Changing a nanobody against an actinomycete DUF305 protein

The target is a DUF305 domain-containing protein from Actinomycetes: MSTTFTVRRALSAGIAAFAALSIAACSDSGDEGGHDMDSMDSESESTEADFNDADVTFLQMMIPHHEQAVDMAELAQAQGADPEVIDLAGQIAAAQQPEIDEMTGLLEAWGEPTEMEGHEGMDMGGMATEEQMSELQAAQGVDFDKLFVELMIAHHEGAVTMAEEHHAEGQNADASVIADAVIETQTAEIATLQEIQARL

The starting nanobody, numbered sequentially along its chain, is: QVQLVESGGGLVQAGDSLRLSCAASGRTDDIAVMGWFRQAPGKERERVASILLRRDFPDYADSVKGRFTISRDNAKRTLYLQMNTLKPEDTAVYYCAAYVRNSRWYWGQGTQVTVSS

In silico complex, binder last:
Amino acid sequence: MSTTFTVRRALSAGIAAFAALSIAACSDSGDEGGHDMDSMDSESESTEADFNDADVTFLQMMIPHHEQAVDMAELAQAQGADPEVIDLAGQIAAAQQPEIDEMTGLLEAWGEPTEMEGHEGMDMGGMATEEQMSELQAAQGVDFDKLFVELMIAHHEGAVTMAEEHHAEGQNADASVIADAVIETQTAEIATLQEIQARL
Amino acid sequence: QVQLVESGGGLVQAGDSLRLSCAASGRTDDIAVMGWFRQAPGKERERVASILLRRDFPDYADSVKGRFTISRDNAKRTLYLQMNTLKPEDTAVYYCAAYVRNSRWYWGQGTQVTVSS
């Protein structure tokens, strides 16, 4: 009884044609109504070349910037005294975690590192220092609220500045959407934080 | 819901060490902060040490810095407090606590630590 196990594997030869670079895109978008040639939905791979160093730097720097905001917001939910501080912190964490995931996903799709080792000791706009994070974690009550609001305003201003710089220098459409969302959302949150700060 | 059970308390002499343990069970996935608090007779409960779980970032009350160490075992969902160079003023009921994200603090029942001089 000599039974040879034979594995037959059908190669998935689903080859998407890739003359997508071809001028075809130019002439087809020209209205001749041949829009179905734009239906190469596997073109996510072809759009990966449509990013530059400014796009990569923006995402690599904004990810740790966002991660610290989530850390501060989690502390505020645990240790804050002011109901508006606690509620806003919850909103900040809920908004920024999905953006971290999206930025990470873009870098991965581009084959770029999701962490950049060259940023140790860099003054990343508005980031709280390790000493400030320790002070925040140790604070309680109104003292927590005052420190949180102060640090988060500076932190948000840094994010807005970084996103504005990306708007000037980046070219990737998906990164630009993230930068626009950062500017819009965090500018509104700065206004709310400043209103809270004025009454603490 | 989260349940916290402390152990490791007892009666010791000044200068001795103790290690407290806190076993966490239930819905532990959303815990953001864990810590140790203590309450001496006739005093208000005070924070001893805490840790932000997302960053493994510990902090300590000034009165215990350099003597106490907070740590955790993620696989066992257990929080520890190593208490070295114990003093009579460390005598208290020690509570484990966990803050669940977007919810509230959960507390253990406490374990007594008594330091004789």

All structures and outcomes here are computed predictions, untested by experiment.

Consider V33Y, in the binder's CDR1. Relative to the starting design, predicted affinity is sharply lowered. The valine rests against target A78, whereas the tyrosine candidate cannot be placed reliably. The larger ring may not fit these particular surroundings, and the change is dropped.

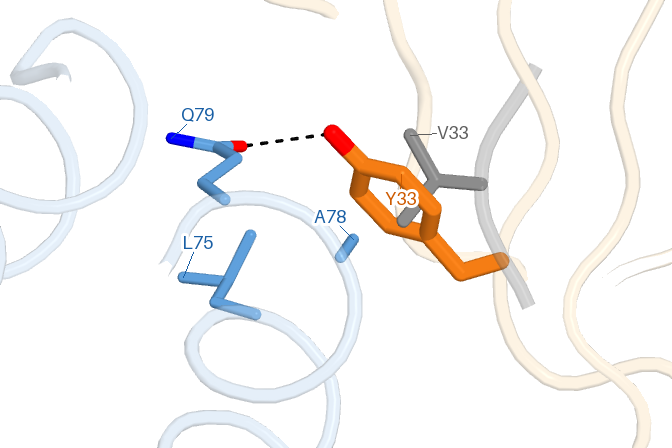
V33Y near target L75, A78 and Q79, with the old side chain gray, the new one orange and target residues blue. Only one of the repeated predictions is pictured each time, with dashes for its possible hydrogen bonds; some don't hold up in repeat predictions, and the text doesn't count them.

Predicted affinity following I51S, in CDR2, increases. Both side chains only graze target Q137, but the binder shifts: its R54 gains a hydrogen bond to target Q97, and its W105 settles against A78. The benefit is probably indirect. This candidate becomes the working design.

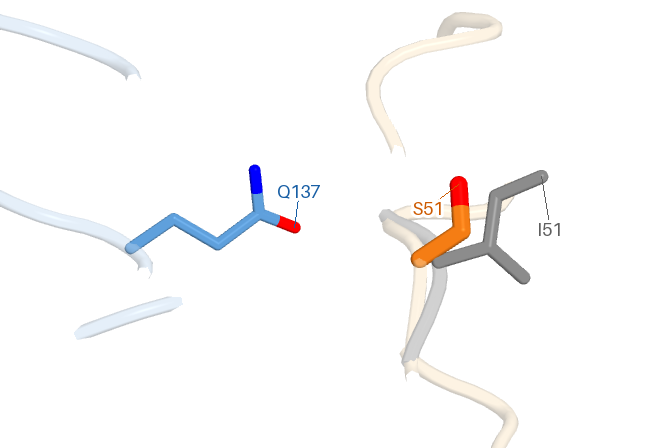
I51S near target Q137, with the old binder overlaid on the new pose.

After A32V, S50T, L52E and Y99D together, the binder is expected to hold the target far more loosely than the working design does. No dependable binding mode emerges. Binder L52 lay against target D71 and L75, and binder Y99 against Q77 and A78, so the new acids may be poorly suited to a partly acidic, partly nonpolar surface. No single change can be blamed, and none is kept.

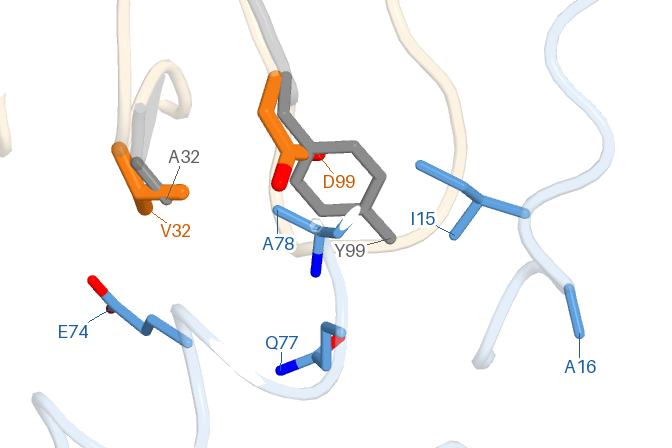
Y99D and A32V overlaid on the earlier pose, near target E74, Q77 and A78.

With Y99F, in CDR3, the modelled complex seems more tightly bound. The pose shifts, but the ring still lies against target Q77 and A78. The tyrosine makes no hydrogen bond to the target in the working design, so removing its hydroxyl may spare the cost of burying a polar group. F99 is carried forward.

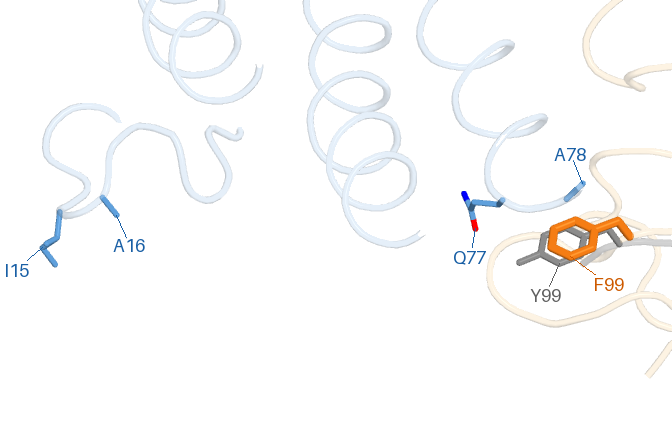
Y99F near target Q77 and A78.

Consider A32G, V33Y, P58I and W105I together. Predicted affinity is raised. Binder Y33 extends from target A78 to L75 and hydrogen bonds to Q79. I105 gives up the tryptophan's hydrogen bond to the A78 backbone but touches both Q77 and A78, while G32 and I58 make little contact. Framework residues F37 and R47 now meet Q79, although binder R54, R55 and F99 lose some packing.

V33Y fared badly alone in the starting design, so its effect evidently depends on context, perhaps on room opened by smaller neighbors. Credit belongs to the group, which joins the working design.

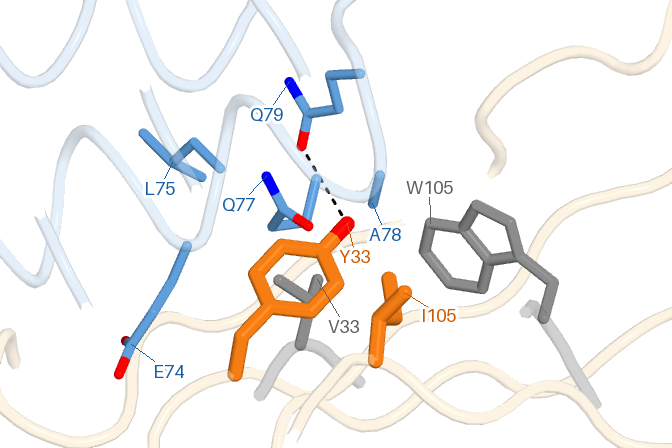
V33Y and W105I near target L75, Q77, A78 and Q79.

Predicted affinity following Y33M, S50V, R54K and I58V decreases steeply, and the binder's placement becomes uncertain. Methionine and valine cannot supply the side-chain hydrogen bonds that binder Y33 and S50 make to target Q79. Lysine keeps the charge of R54 but may bridge target E67 and D71 less well. Any of these could contribute, and the set is discarded.

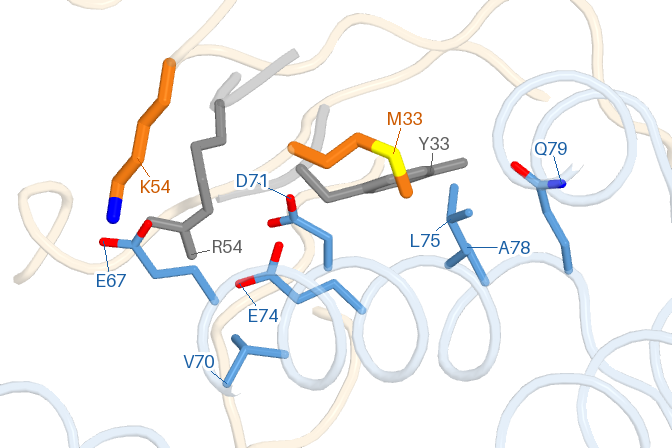
Y33M and R54K overlaid on the earlier pose, near target E67, D71, L75 and Q79.

After F57L, in CDR2, the binder is predicted to hold on about as tightly as before. The ring's contact with target Q137 disappears, but the backbone hydrogen bond to it survives. Elsewhere, binder S50 loses its bond to Q79, while R45 and R54 gain bonds to Q140 and Q97. The ring appears dispensable, though the working design keeps it.

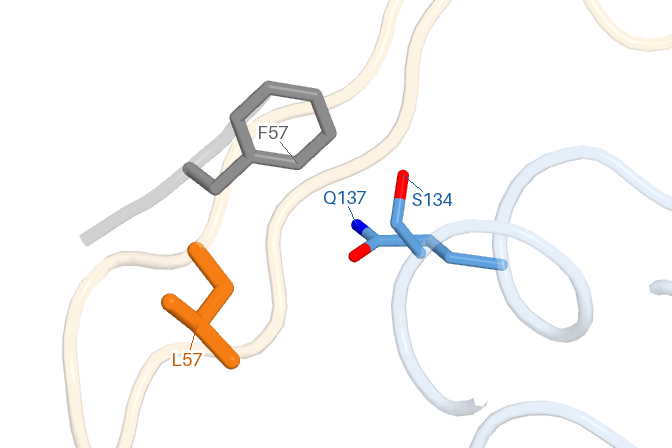
F57L near target S134 and Q137.

With R55Y, also in CDR2, the modelled complex seems far more loosely bound. The arginine forms a salt bridge with target E130, lies along M133 and hydrogen bonds to S134 and Q137. Tyrosine keeps M133 and bonds to D71 instead, which apparently cannot replace that charged network. Binder S50 also loses Q79, and R55 stays.

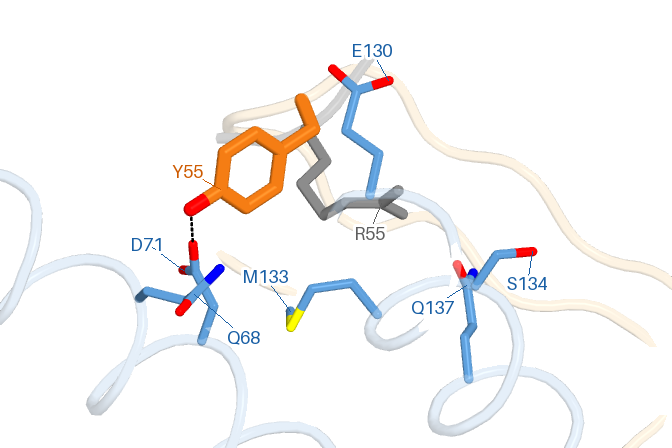
R55Y near target D71, E130, M133, S134 and Q137.

Consider S50P, in CDR2. Predicted affinity is greatly lowered, and no trustworthy arrangement is found. The serine hydrogen bonds to target Q79 and, through its backbone, to Q137. Proline lacks both a hydroxyl and a backbone NH, and may distort the strand as well. S50 is retained.

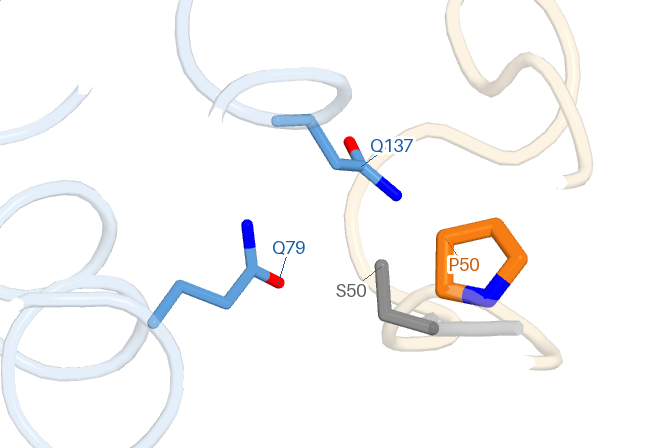
S50P overlaid on the earlier pose, near target Q79 and Q137.

Predicted affinity following R55F decreases sharply, with the binder's position left in doubt. Phenylalanine offers neither a charge for target E130 nor hydrogen bond donors for S134 and Q137. As with tyrosine, a ring seems a poor substitute, and it is not adopted.

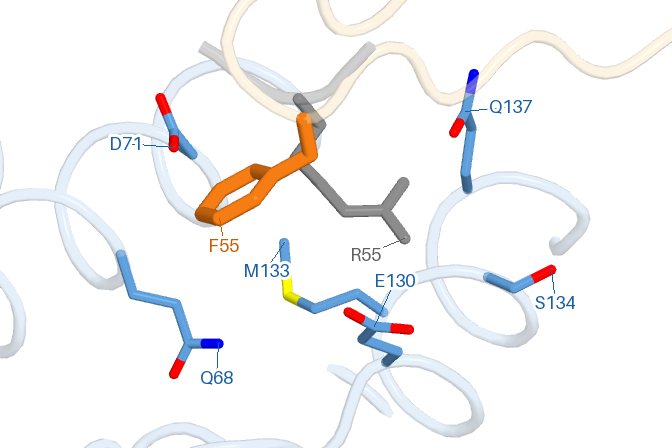
R55F near target E130, M133, S134 and Q137.

After R101I, in CDR3, the binder is expected to hold on far more loosely. Salt bridges to target D71 and E74 give way to simple contact with Q97. Binder R54 also loses E67, and S50 loses Q79. Removing a positive charge from this acidic stretch probably unsettles the wider interface, so R101 remains.

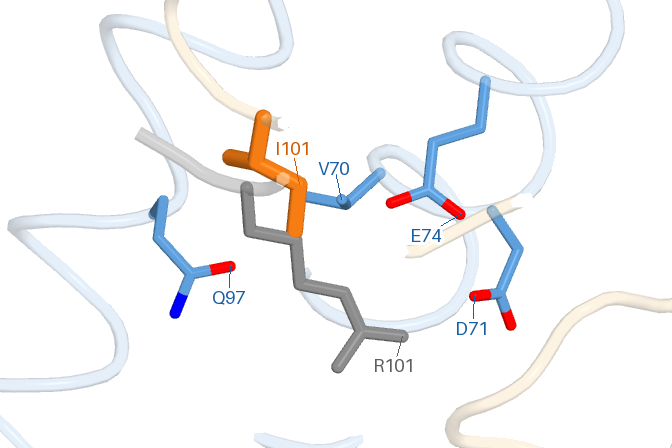
R101I near target D71, E74 and Q97.

With R55I, the modelled complex seems much more loosely bound. The arginine's contacts with target E130, M133, S134 and Q137 all vanish, and isoleucine merely brushes D71. A short, branched hydrocarbon presumably lacks the reach and polarity this site needs. The working design is unchanged.

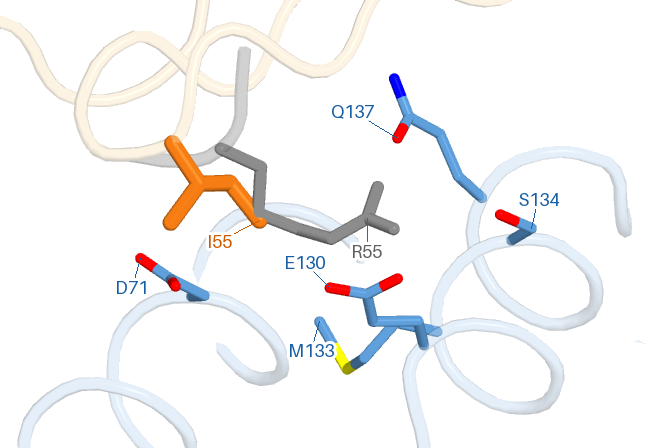
R55I near target D71, E130, M133, S134 and Q137.

Consider L52Y, in CDR2. Predicted affinity is lowered by a wide margin, and the candidate has no reliable fit on the target. Leucine nestles against target D71 and L75, where a longer, rigid ring may be too bulky. L52 is kept.

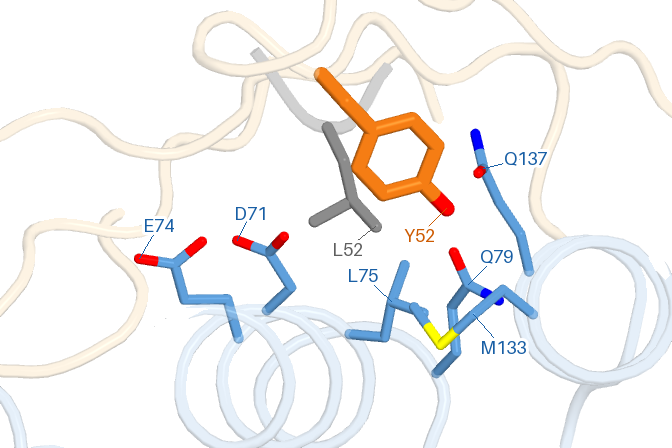
L52Y near target D71, L75 and Q137.

Predicted affinity following D30M, F57L, D59Q and F99V is roughly maintained. Binder position 30 has no lasting target contact either way, and L57 keeps the backbone bond to target Q137. Q59 adds a hydrogen bond to the S134 backbone, and V99 still touches E74 and Q77. Elsewhere, binder R101 gains contact with V70 but loses its salt bridge to E74. Gains and losses may cancel, and the set is not carried forward.

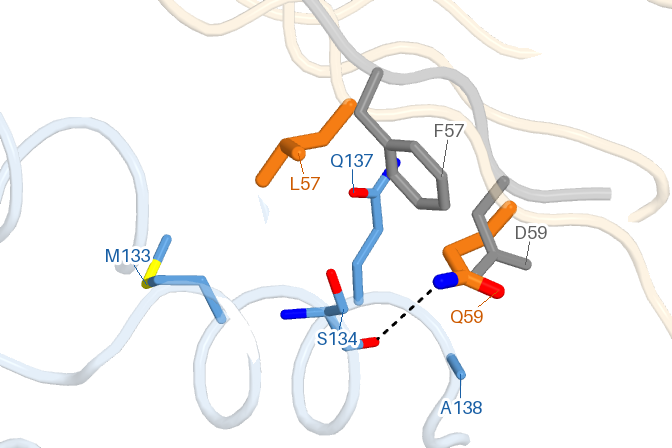
D59Q and F57L near target S134, Q137 and A138.

After R104G, in CDR3, the binder is predicted to hold the target more tightly. Neither residue touches the target consistently, so contacts do not explain the gain. Glycine might let the loop bend more comfortably. G104 enters the working design.

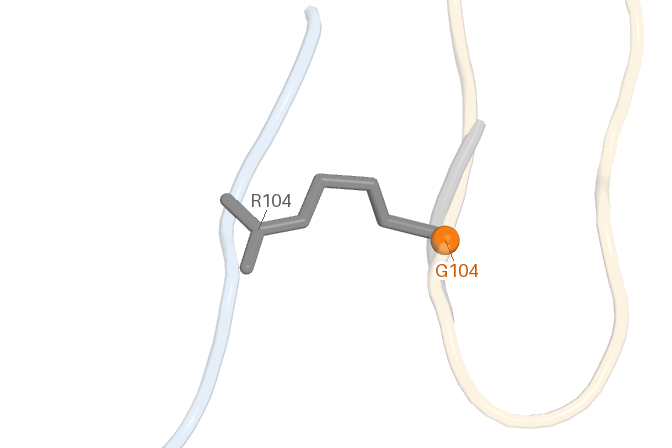
R104G with the old binder overlaid on the new pose, and no target residue close enough to draw.

With F99R, the modelled complex seems far more loosely bound. The phenylalanine sits against target E74, Q77 and A93. Arginine gains a salt bridge to E74 and a hydrogen bond to Q77, but loses A93, while binder R101 loses its bridge to D71 and W107 leaves A78. A new charge so near R101 may disrupt more than it adds, and F99 stays.

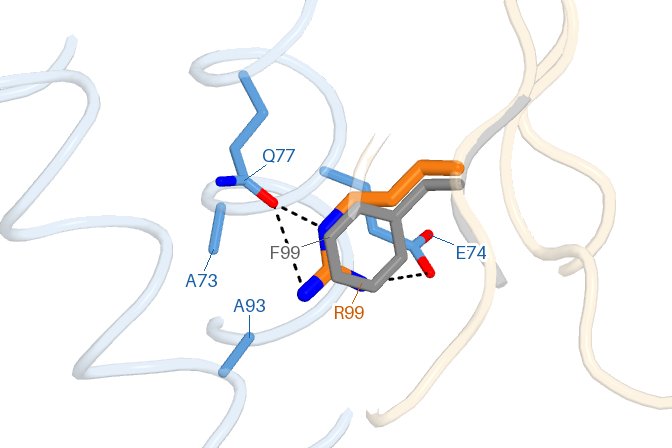
F99R near target E74, Q77 and A93.

Consider R55S. Predicted affinity is lowered, though less severely than with the other replacements here. Serine hydrogen bonds to target D71 but abandons E130, M133, S134 and Q137. Binder R47 and S50 gain bonds to Q137, perhaps softening the loss, while S50 loses Q79 and R101 loses its bridge to D71. The arginine is retained.

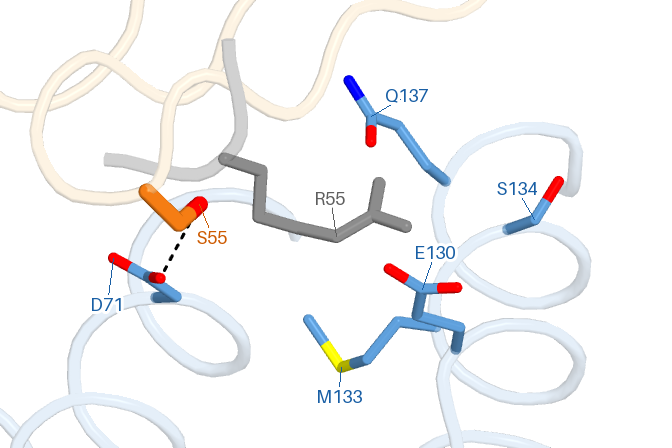
R55S near target D71, E130, M133, S134 and Q137.

The best design overall carries A32G, V33Y, I51S, P58I, Y99F, R104G and W105I. It has a confidently modelled interface and is predicted to bind far better than the starting nanobody.

Its sequence is: QVQLVESGGGLVQAGDSLRLSCAASGRTDDIGYMGWFRQAPGKERERVASSLLRRDFIDYADSVKGRFTISRDNAKRTLYLQMNTLKPEDTAVYYCAAFVRNSGIYWGQGTQVTVSS

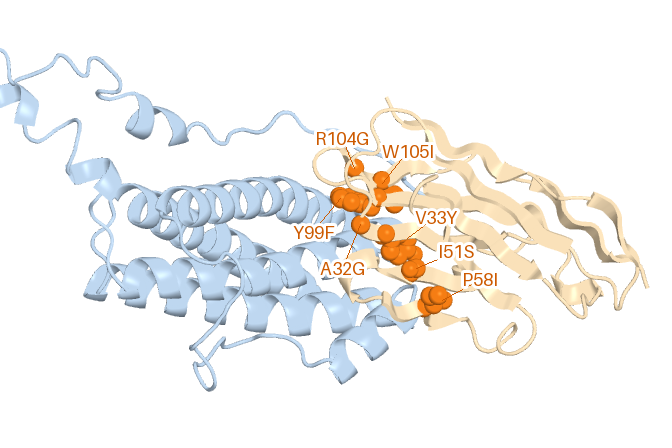
The final complex, with the target pale blue, the binder pale orange and side chains that differ from the start as orange spheres.

For this target, the predictions favor arginines facing the acidic residues: binder R54 at target E67 and D71, R101 at D71 and E74, and R55 at E130, where it also bonds to S134 and Q137. The evidence is strongest for R55, since every replacement weakens predicted binding.

Around target L75, Q77 and A78, the predictions favor well-fitted, largely nonpolar side chains: leucine at binder 52, phenylalanine at 99 and, in the company of its accompanying changes, tyrosine at 33. Binder Y33 and the small, polar S50 supply hydrogen bonds to target Q79, while the backbone at 50 and 57 holds Q137. Position 57 tolerates leucine, and small residues help at 51 and 104, probably indirectly.

The predictions argue against removing the charge at binder 55 or 101, adding one at 99, putting proline at 50 or crowding 52 with a ring.